Nanobody designs against a DUF4219 domain-containing protein

The target was a DUF4219 domain-containing protein from Chlorella variabilis.

Target sequence: MTTDGTSGISVERLDWNNYPAWAANMKFFLTTKKCWHMVIHTEPAANAEDRKADELALSYIGLCVKPVHQPTILRCTTSNQAWTTLQETFAAKTFARKLQLRRDLNSLKMC

Starting nanobody, numbered sequentially along the chain: QVQLVESGGGSAQPGGSLRLSCAVSGSISNLYSMGWFRQAPGKQRELVARIYKEFGYINYADSVKGRFTISRDNGWNTVYLQSNSLKPEDSAVYYCNVALPIGPYGRLRNYWGQGTQVTVSS

All structures and binding effects described here, however plausible, were computed and not measured.

The first design changed the nanobody's tyrosine 105 to proline and arginine 107 to serine, both in CDR3, and was expected to bind about as well as the start. Tyr105 had rested against the target's Tyr19, Pro20 and Ala23, whereas proline lay against Ala23, Lys27 and Trp36. Its backbone hydrogen bonds to the target's Trp83 and Gln87 survived, which may explain the tolerance. Ser107 only grazed Gln87, where arginine had packed. The start remained the running best.

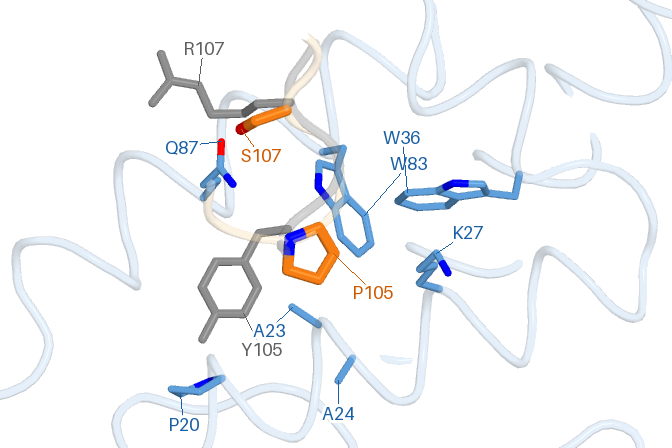
Tyrosine 105 to proline and arginine 107 to serine near the target's Ala23, Lys27, Trp36, Trp83 and Gln87, with old side chains gray, new ones orange and target residues blue. In every panel, a dashed line is a polar contact in that particular model; the text counts only contacts that most of the models share.

Replacing tyrosine 52 with histidine and asparagine 59 with lysine in CDR2 gave a design expected to be a much weaker binder. Tyr52 had packed against the target's His37 and His41 and hydrogen-bonded to His41, while Asn59 had hydrogen-bonded to Asn47 and Asp50. The new design could not be placed reliably on the target, so its contacts offered no explanation.

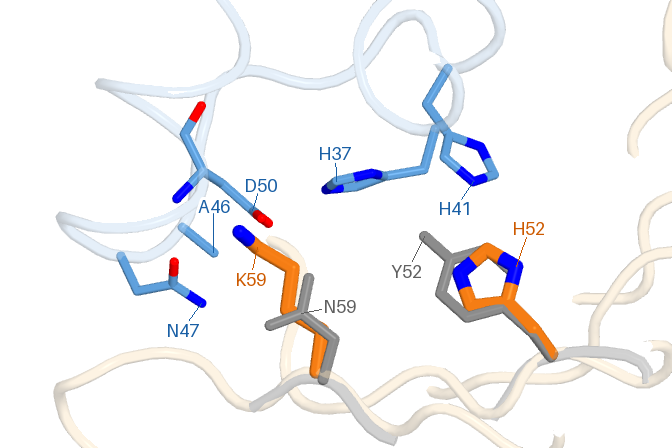
Tyrosine 52 to histidine and asparagine 59 to lysine, overlaid on the earlier pose beside the target's His37, His41, Asn47 and Asp50.

With tyrosine 105 changed to phenylalanine and leucine 108 to glutamate, the expectation was a far weaker binder. No dependable pose emerged. The nanobody's Leu108, in CDR3, had lain against Ile40 on a target helix, and a charge beside that hydrophobic side chain seemed a likelier problem than losing the hydroxyl at 105.

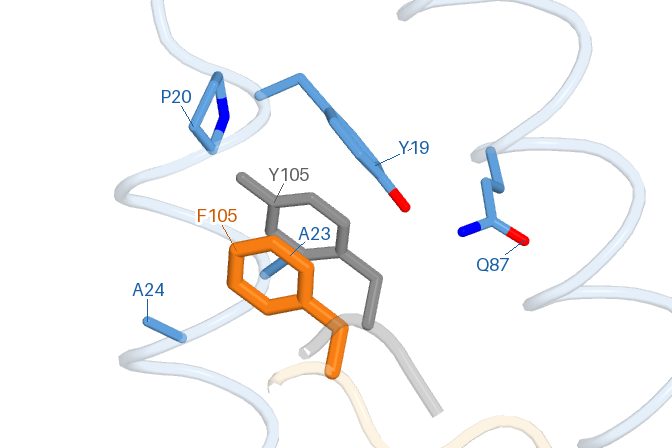
Tyrosine 105 to phenylalanine near the target's Tyr19, Pro20, Ala23 and Gln87.

Tyrosine 105 to phenylalanine was next paired with leucine 108 to glycine, and this design too was expected to be a much weaker binder. Its position on the target was uncertain. Glycine left no side chain to cover the target's Ile40, so lost packing could explain both this result and the last, although the shared phenylalanine could not be cleared.

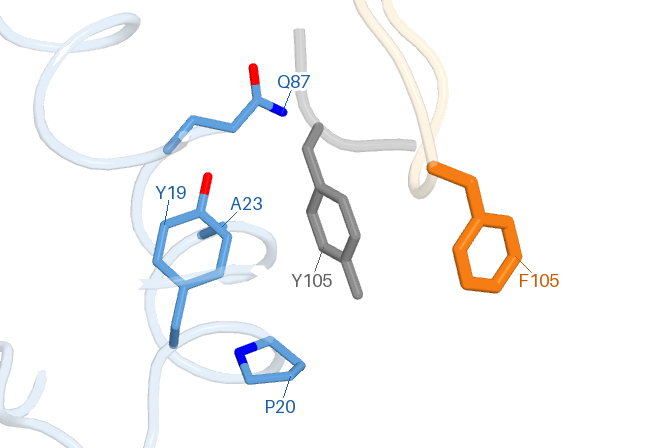
Tyrosine 105 to phenylalanine, superimposed on the earlier pose by the target's Tyr19, Pro20, Ala23 and Gln87.

Changing tyrosine 52 to arginine and leucine 108 to asparagine produced what was expected to be a far weaker binder. Again there was no trustworthy pose. A long, charged side chain replaced the ring against the target's His37 and His41, and a polar amide replaced the leucine against Ile40. Either could have been responsible.

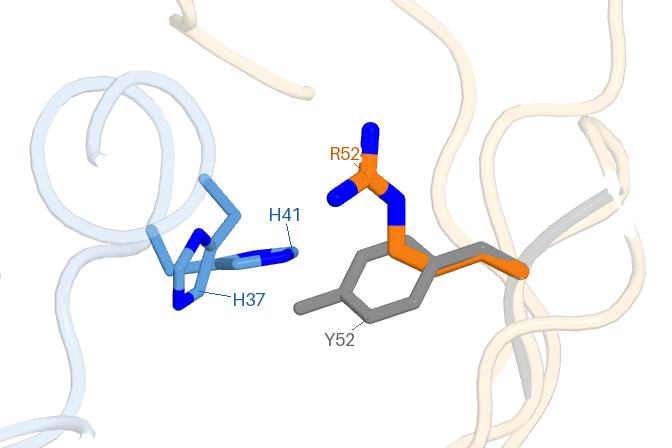
Tyrosine 52 to arginine, laid onto the earlier pose next to the target's His37 and His41.

A design carrying tyrosine 52 to histidine and phenylalanine 55 to glutamate, both in CDR2, was expected to be a much stronger binder. His52 kept the packing on the target's His37 and the hydrogen bond to His41, but no longer packed on His41. Phe55 had made no lasting contact, and glutamate only brushed the target's Thr31, Trp36 and His37.

Elsewhere, the nanobody's Tyr32 gained packing on the target's Trp36, Tyr57 on His37 and Leu108 on His41, while Asn59 lost its bond to Asn47. The smaller ring at 52 may have let its neighbours settle closer, though neither replacement was tested alone. This became the running best, and it suggested that Lys59 had been the trouble in the earlier His52 design.

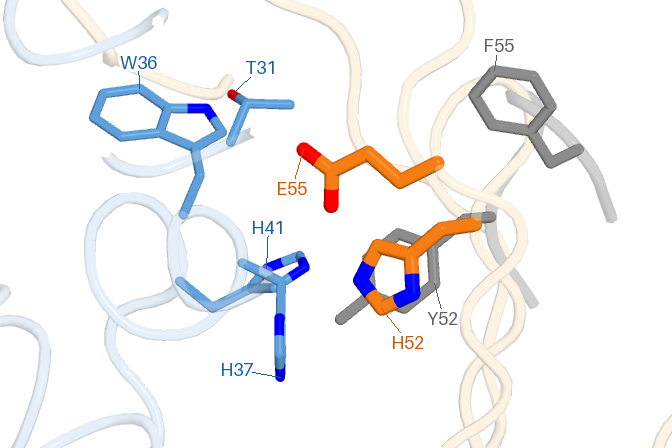
Tyrosine 52 to histidine and phenylalanine 55 to glutamate with the target's Thr31, Trp36, His37 and His41.

Tyrosine 57 to phenylalanine in CDR2, together with leucine 108 to phenylalanine, was expected to make a far weaker binder than the new running best. Tyr57 had leaned on the target's His37, and Leu108 on Ile40 and His41. No reliable pose was found. A rigid ring may have fitted poorly at 108, which would mean that hydrophobicity alone was not enough there.

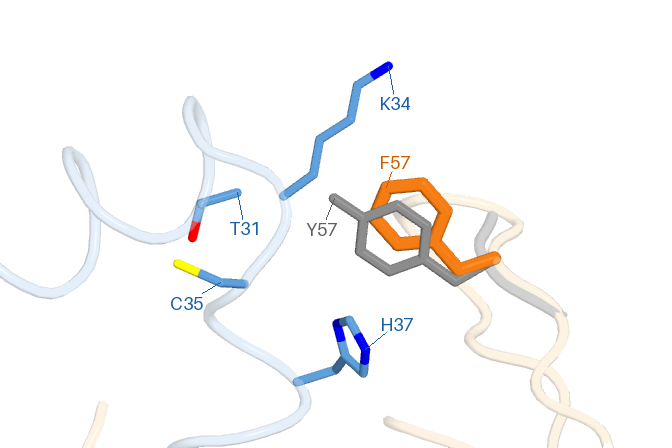
Tyrosine 57 to phenylalanine, overlaid on the earlier pose near the target's Thr31, Lys34 and His37.

When serine 33 in CDR1 became histidine and tyrosine 105 became valine, the design was expected to be a much weaker binder. His33 packed on the target's His41, which serine had only grazed, and the nanobody's His52 did likewise. Val105 kept the backbone hydrogen bonds and lay against the target's Ala23, Lys27, Trp36 and Trp83. However, the nanobody's Tyr32 lost its packing on Trp36 and His41, and Leu108 came off His41. The larger residue at 33 may have crowded out more useful contacts.

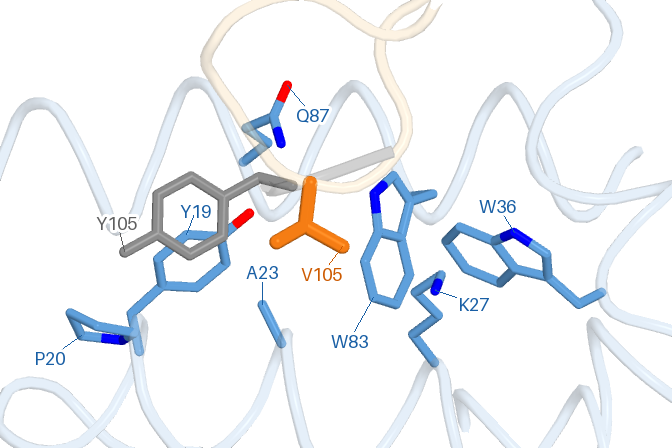
Tyrosine 105 to valine among the target's Pro20, Ala23, Lys27, Trp36, Trp83 and Gln87.

Alanine 99 to threonine and glycine 106 to leucine, both in CDR3, left predicted binding essentially unchanged. Threonine, like alanine, scarcely reached the target's His41. Leu106 packed against the target's Lys27 and Trp36, where glycine had only skimmed Trp36, Ile40 and Trp83. There was apparently room for a side chain, but the extra packing brought no clear benefit, and the running best stood.

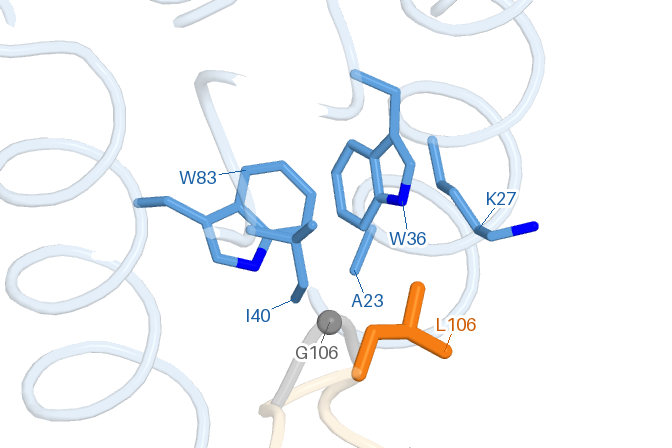
Glycine 106 to leucine near the target's Lys27, Trp36, Ile40 and Trp83.

The design with tyrosine 32 to lysine in CDR1 and leucine 108 to methionine was expected to be a far weaker binder. Tyr32 had covered the target's Trp36, Ile40 and His41, whereas lysine found no steady partner. Met108 retained Ile40 but not His41. The nanobody's Arg50 and His52 also lost their hydrogen bonds to His41, and Tyr105 its backbone bond to Gln87. The ring and the leucine may therefore have helped hold the surrounding polar groups in position.

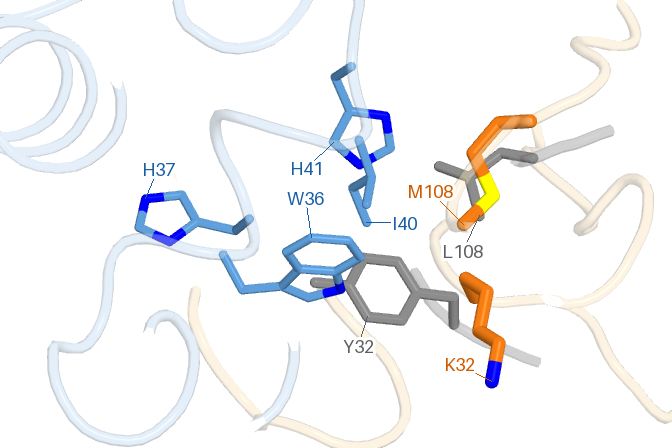
Tyrosine 32 to lysine and leucine 108 to methionine beside the target's Trp36, Ile40 and His41.

Two CDR2 replacements, glutamate 54 to leucine and asparagine 59 to serine, yielded a design expected to be a stronger binder. Neither residue at 54 touched the target consistently. Ser59 preserved the hydrogen bond to Asp50 on a target helix, while giving up asparagine's packing against it. A small hydroxyl may have served that carboxylate well, but the contacts did not really explain the gain. Both replacements were carried into the running best.

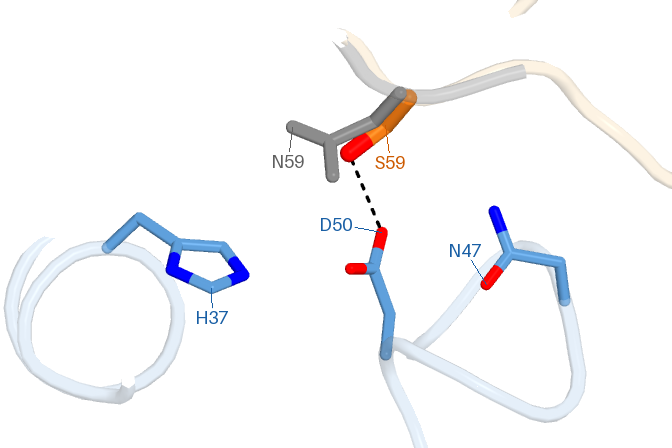
Asparagine 59 to serine with the target's His37, Asn47 and Asp50.

Returning histidine 52 to tyrosine and serine 59 to asparagine was expected to give a much weaker binder. Tyr52 regained its packing on the target's His41, and Asn59 hydrogen-bonded to both Asn47 and Asp50, but the nanobody's Leu108 lost touch with His41. This supported the idea that tyrosine at 52 kept the leucine away, although the two reversions were not separated. Added contacts at the replaced positions had not meant better predicted binding.

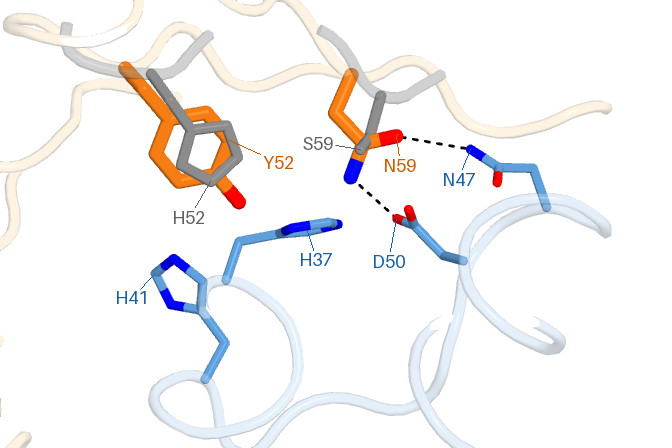
Histidine 52 to tyrosine and serine 59 to asparagine near the target's His37, His41, Asn47 and Asp50.

After tyrosine 32 was changed to methionine and glycine 106 to aspartate, a far weaker binder was expected. Asp106 packed on the target's Lys27 and Trp36 and formed a salt bridge with the lysine. Met32, however, only brushed Ile40, abandoning the tyrosine's hold on Trp36 and His41, and the nanobody's Tyr105 traded its backbone bond to Gln87 for packing. As with lysine at 32, losing the broad aromatic face was a plausible cause, though aspartate may have contributed.

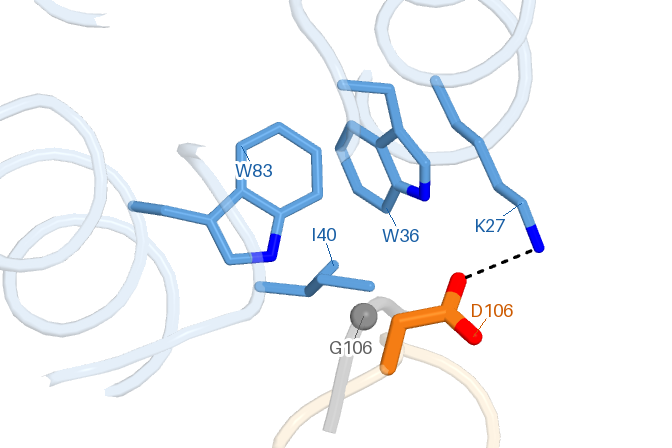
Glycine 106 to aspartate next to the target's Lys27, Trp36, Ile40 and Trp83.

Tyrosine 57 to isoleucine, combined with proline 101 to aspartate in CDR3, was expected to make a stronger binder. Ile57 kept the packing on the target's His37 and added Lys34 in the adjoining loop, whose hydrocarbon stem could suit an aliphatic partner. Pro101 had made no steady contact, whereas aspartate formed a salt bridge with the target's Lys27. The nanobody's Arg107 stopped packing on Gln87. Either new contact could have supplied the gain, and this design became the running best.

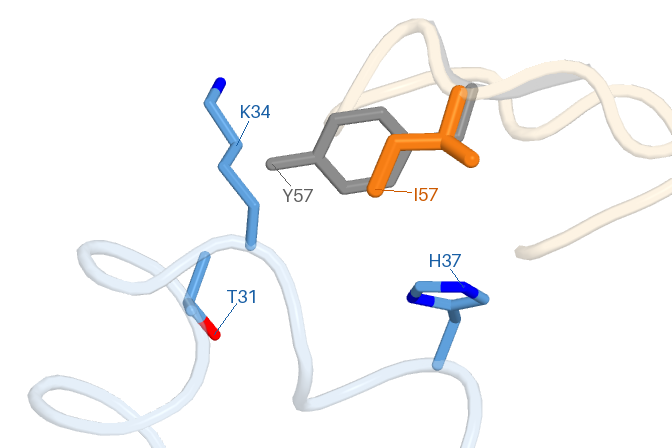
Tyrosine 57 to isoleucine by the target's Thr31, Lys34 and His37.

Replacing both histidine 52 and tyrosine 105 with arginine gave a design expected to be a much weaker binder. Arg52 still touched the target's His37 but made no hydrogen bond to His41. Nearby, the nanobody's Ile57 came away from Lys34 and His37, and Ser59 lost its bond to Asp50. Arg105 kept its backbone bonds and packed on the target's Tyr19 and Ala23. The losses clustered in CDR2, pointing to arginine at 52 as the likelier cause.

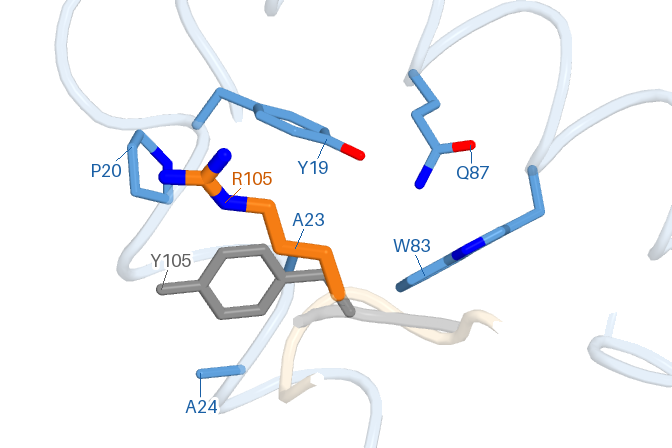
Tyrosine 105 to arginine near the target's Tyr19, Pro20, Ala23, Trp83 and Gln87.

With tyrosine 105 to valine and arginine 107 to phenylalanine, the design was expected to be neither a stronger nor a weaker binder. Val105 left the target's Pro20 and lay against Ala23, Lys27 and Trp36, keeping the backbone bond to Trp83 but not to Gln87. Phe107 packed on the target's Trp83, Thr84 and Gln87, where arginine had only grazed Ile40, and may have offset that loss. Valine's tolerance here cast further suspicion on His33 in the earlier pairing. The running best was unchanged.

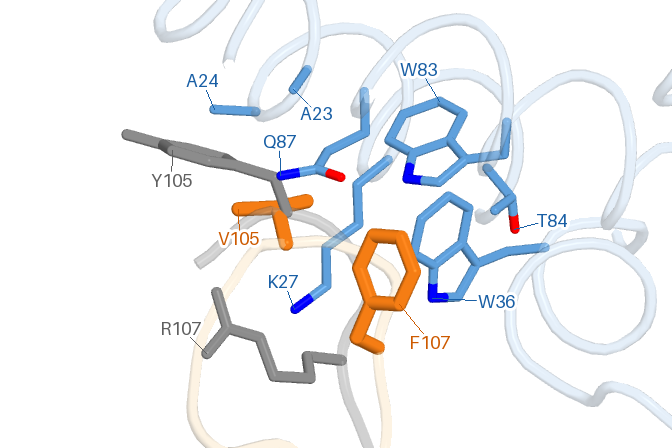
Tyrosine 105 to valine and arginine 107 to phenylalanine with the target's Ala23, Lys27, Trp36, Trp83, Thr84 and Gln87.

Serine 59 to tyrosine with leucine 108 to valine was expected to produce a far weaker binder. Tyr59 pressed against the target's Asp50 without the serine's hydrogen bond, and the shorter Val108 reached Ile40 but not His41. The nanobody's Glu55 gained packing on Thr31, while its framework residue Leu47 came off Ala46. Both replacements removed a contact, and either could have mattered.

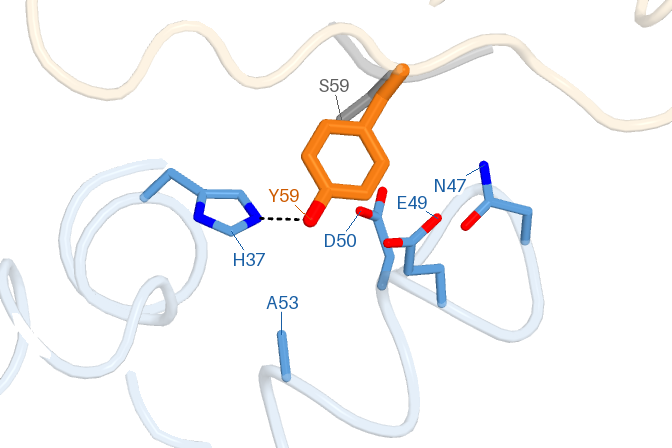
Serine 59 to tyrosine near the target's His37, Asn47 and Asp50.

The best design overall carried His52, Leu54, Glu55, Ile57, Ser59 and Asp101. It had a confidently modelled interface and was expected to be a much stronger binder than the start.

Final nanobody sequence: QVQLVESGGGSAQPGGSLRLSCAVSGSISNLYSMGWFRQAPGKQRELVARIHKLEGIISYADSVKGRFTISRDNGWNTVYLQSNSLKPEDSAVYYCNVALDIGPYGRLRNYWGQGTQVTVSS

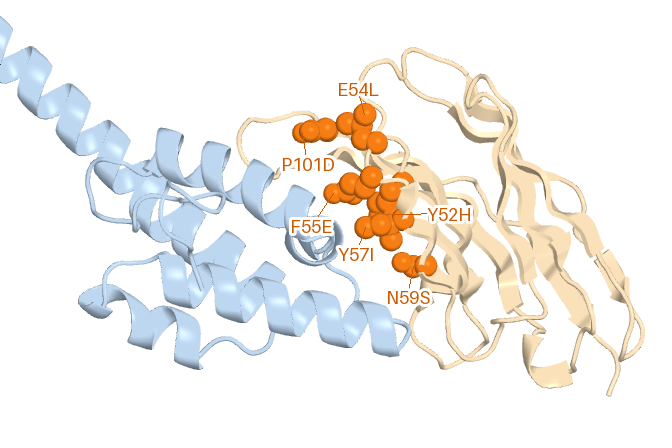
The whole final complex, with the target pale blue, the nanobody pale orange and side chains that differ from the start as orange spheres.

Since every design changed two positions, the preferences were inferences. Above all, the predictions favored close coverage of the target's Trp36, His37, Ile40 and His41. On the nanobody this meant an aromatic tyrosine at 32, leucine at 108, a compact hydrogen-bonding histidine at 52, and Arg50 bonding to His41 and pairing with Glu43. Around that core, the favored design had isoleucine at 57 against the target's Lys34 and His37, serine at 59 bonding to Asp50, and aspartate at 101 facing Lys27.

The nanobody's framework residues Phe37, Leu47, Tyr60 and Asp62, never varied, met the target's Glu43, Ala46 and Asn47, with Asp62 also forming a salt bridge to Arg51. Nanobody positions 105 to 107 accepted several side chains, with the backbone at 105 bonding to the target's Trp83 and usually Gln87. The predictions argued against giving up the ring at 32, enlarging 33, placing arginine at 52 or putting bulky residues at 59, and every design that replaced Leu108 was expected to be a much weaker binder.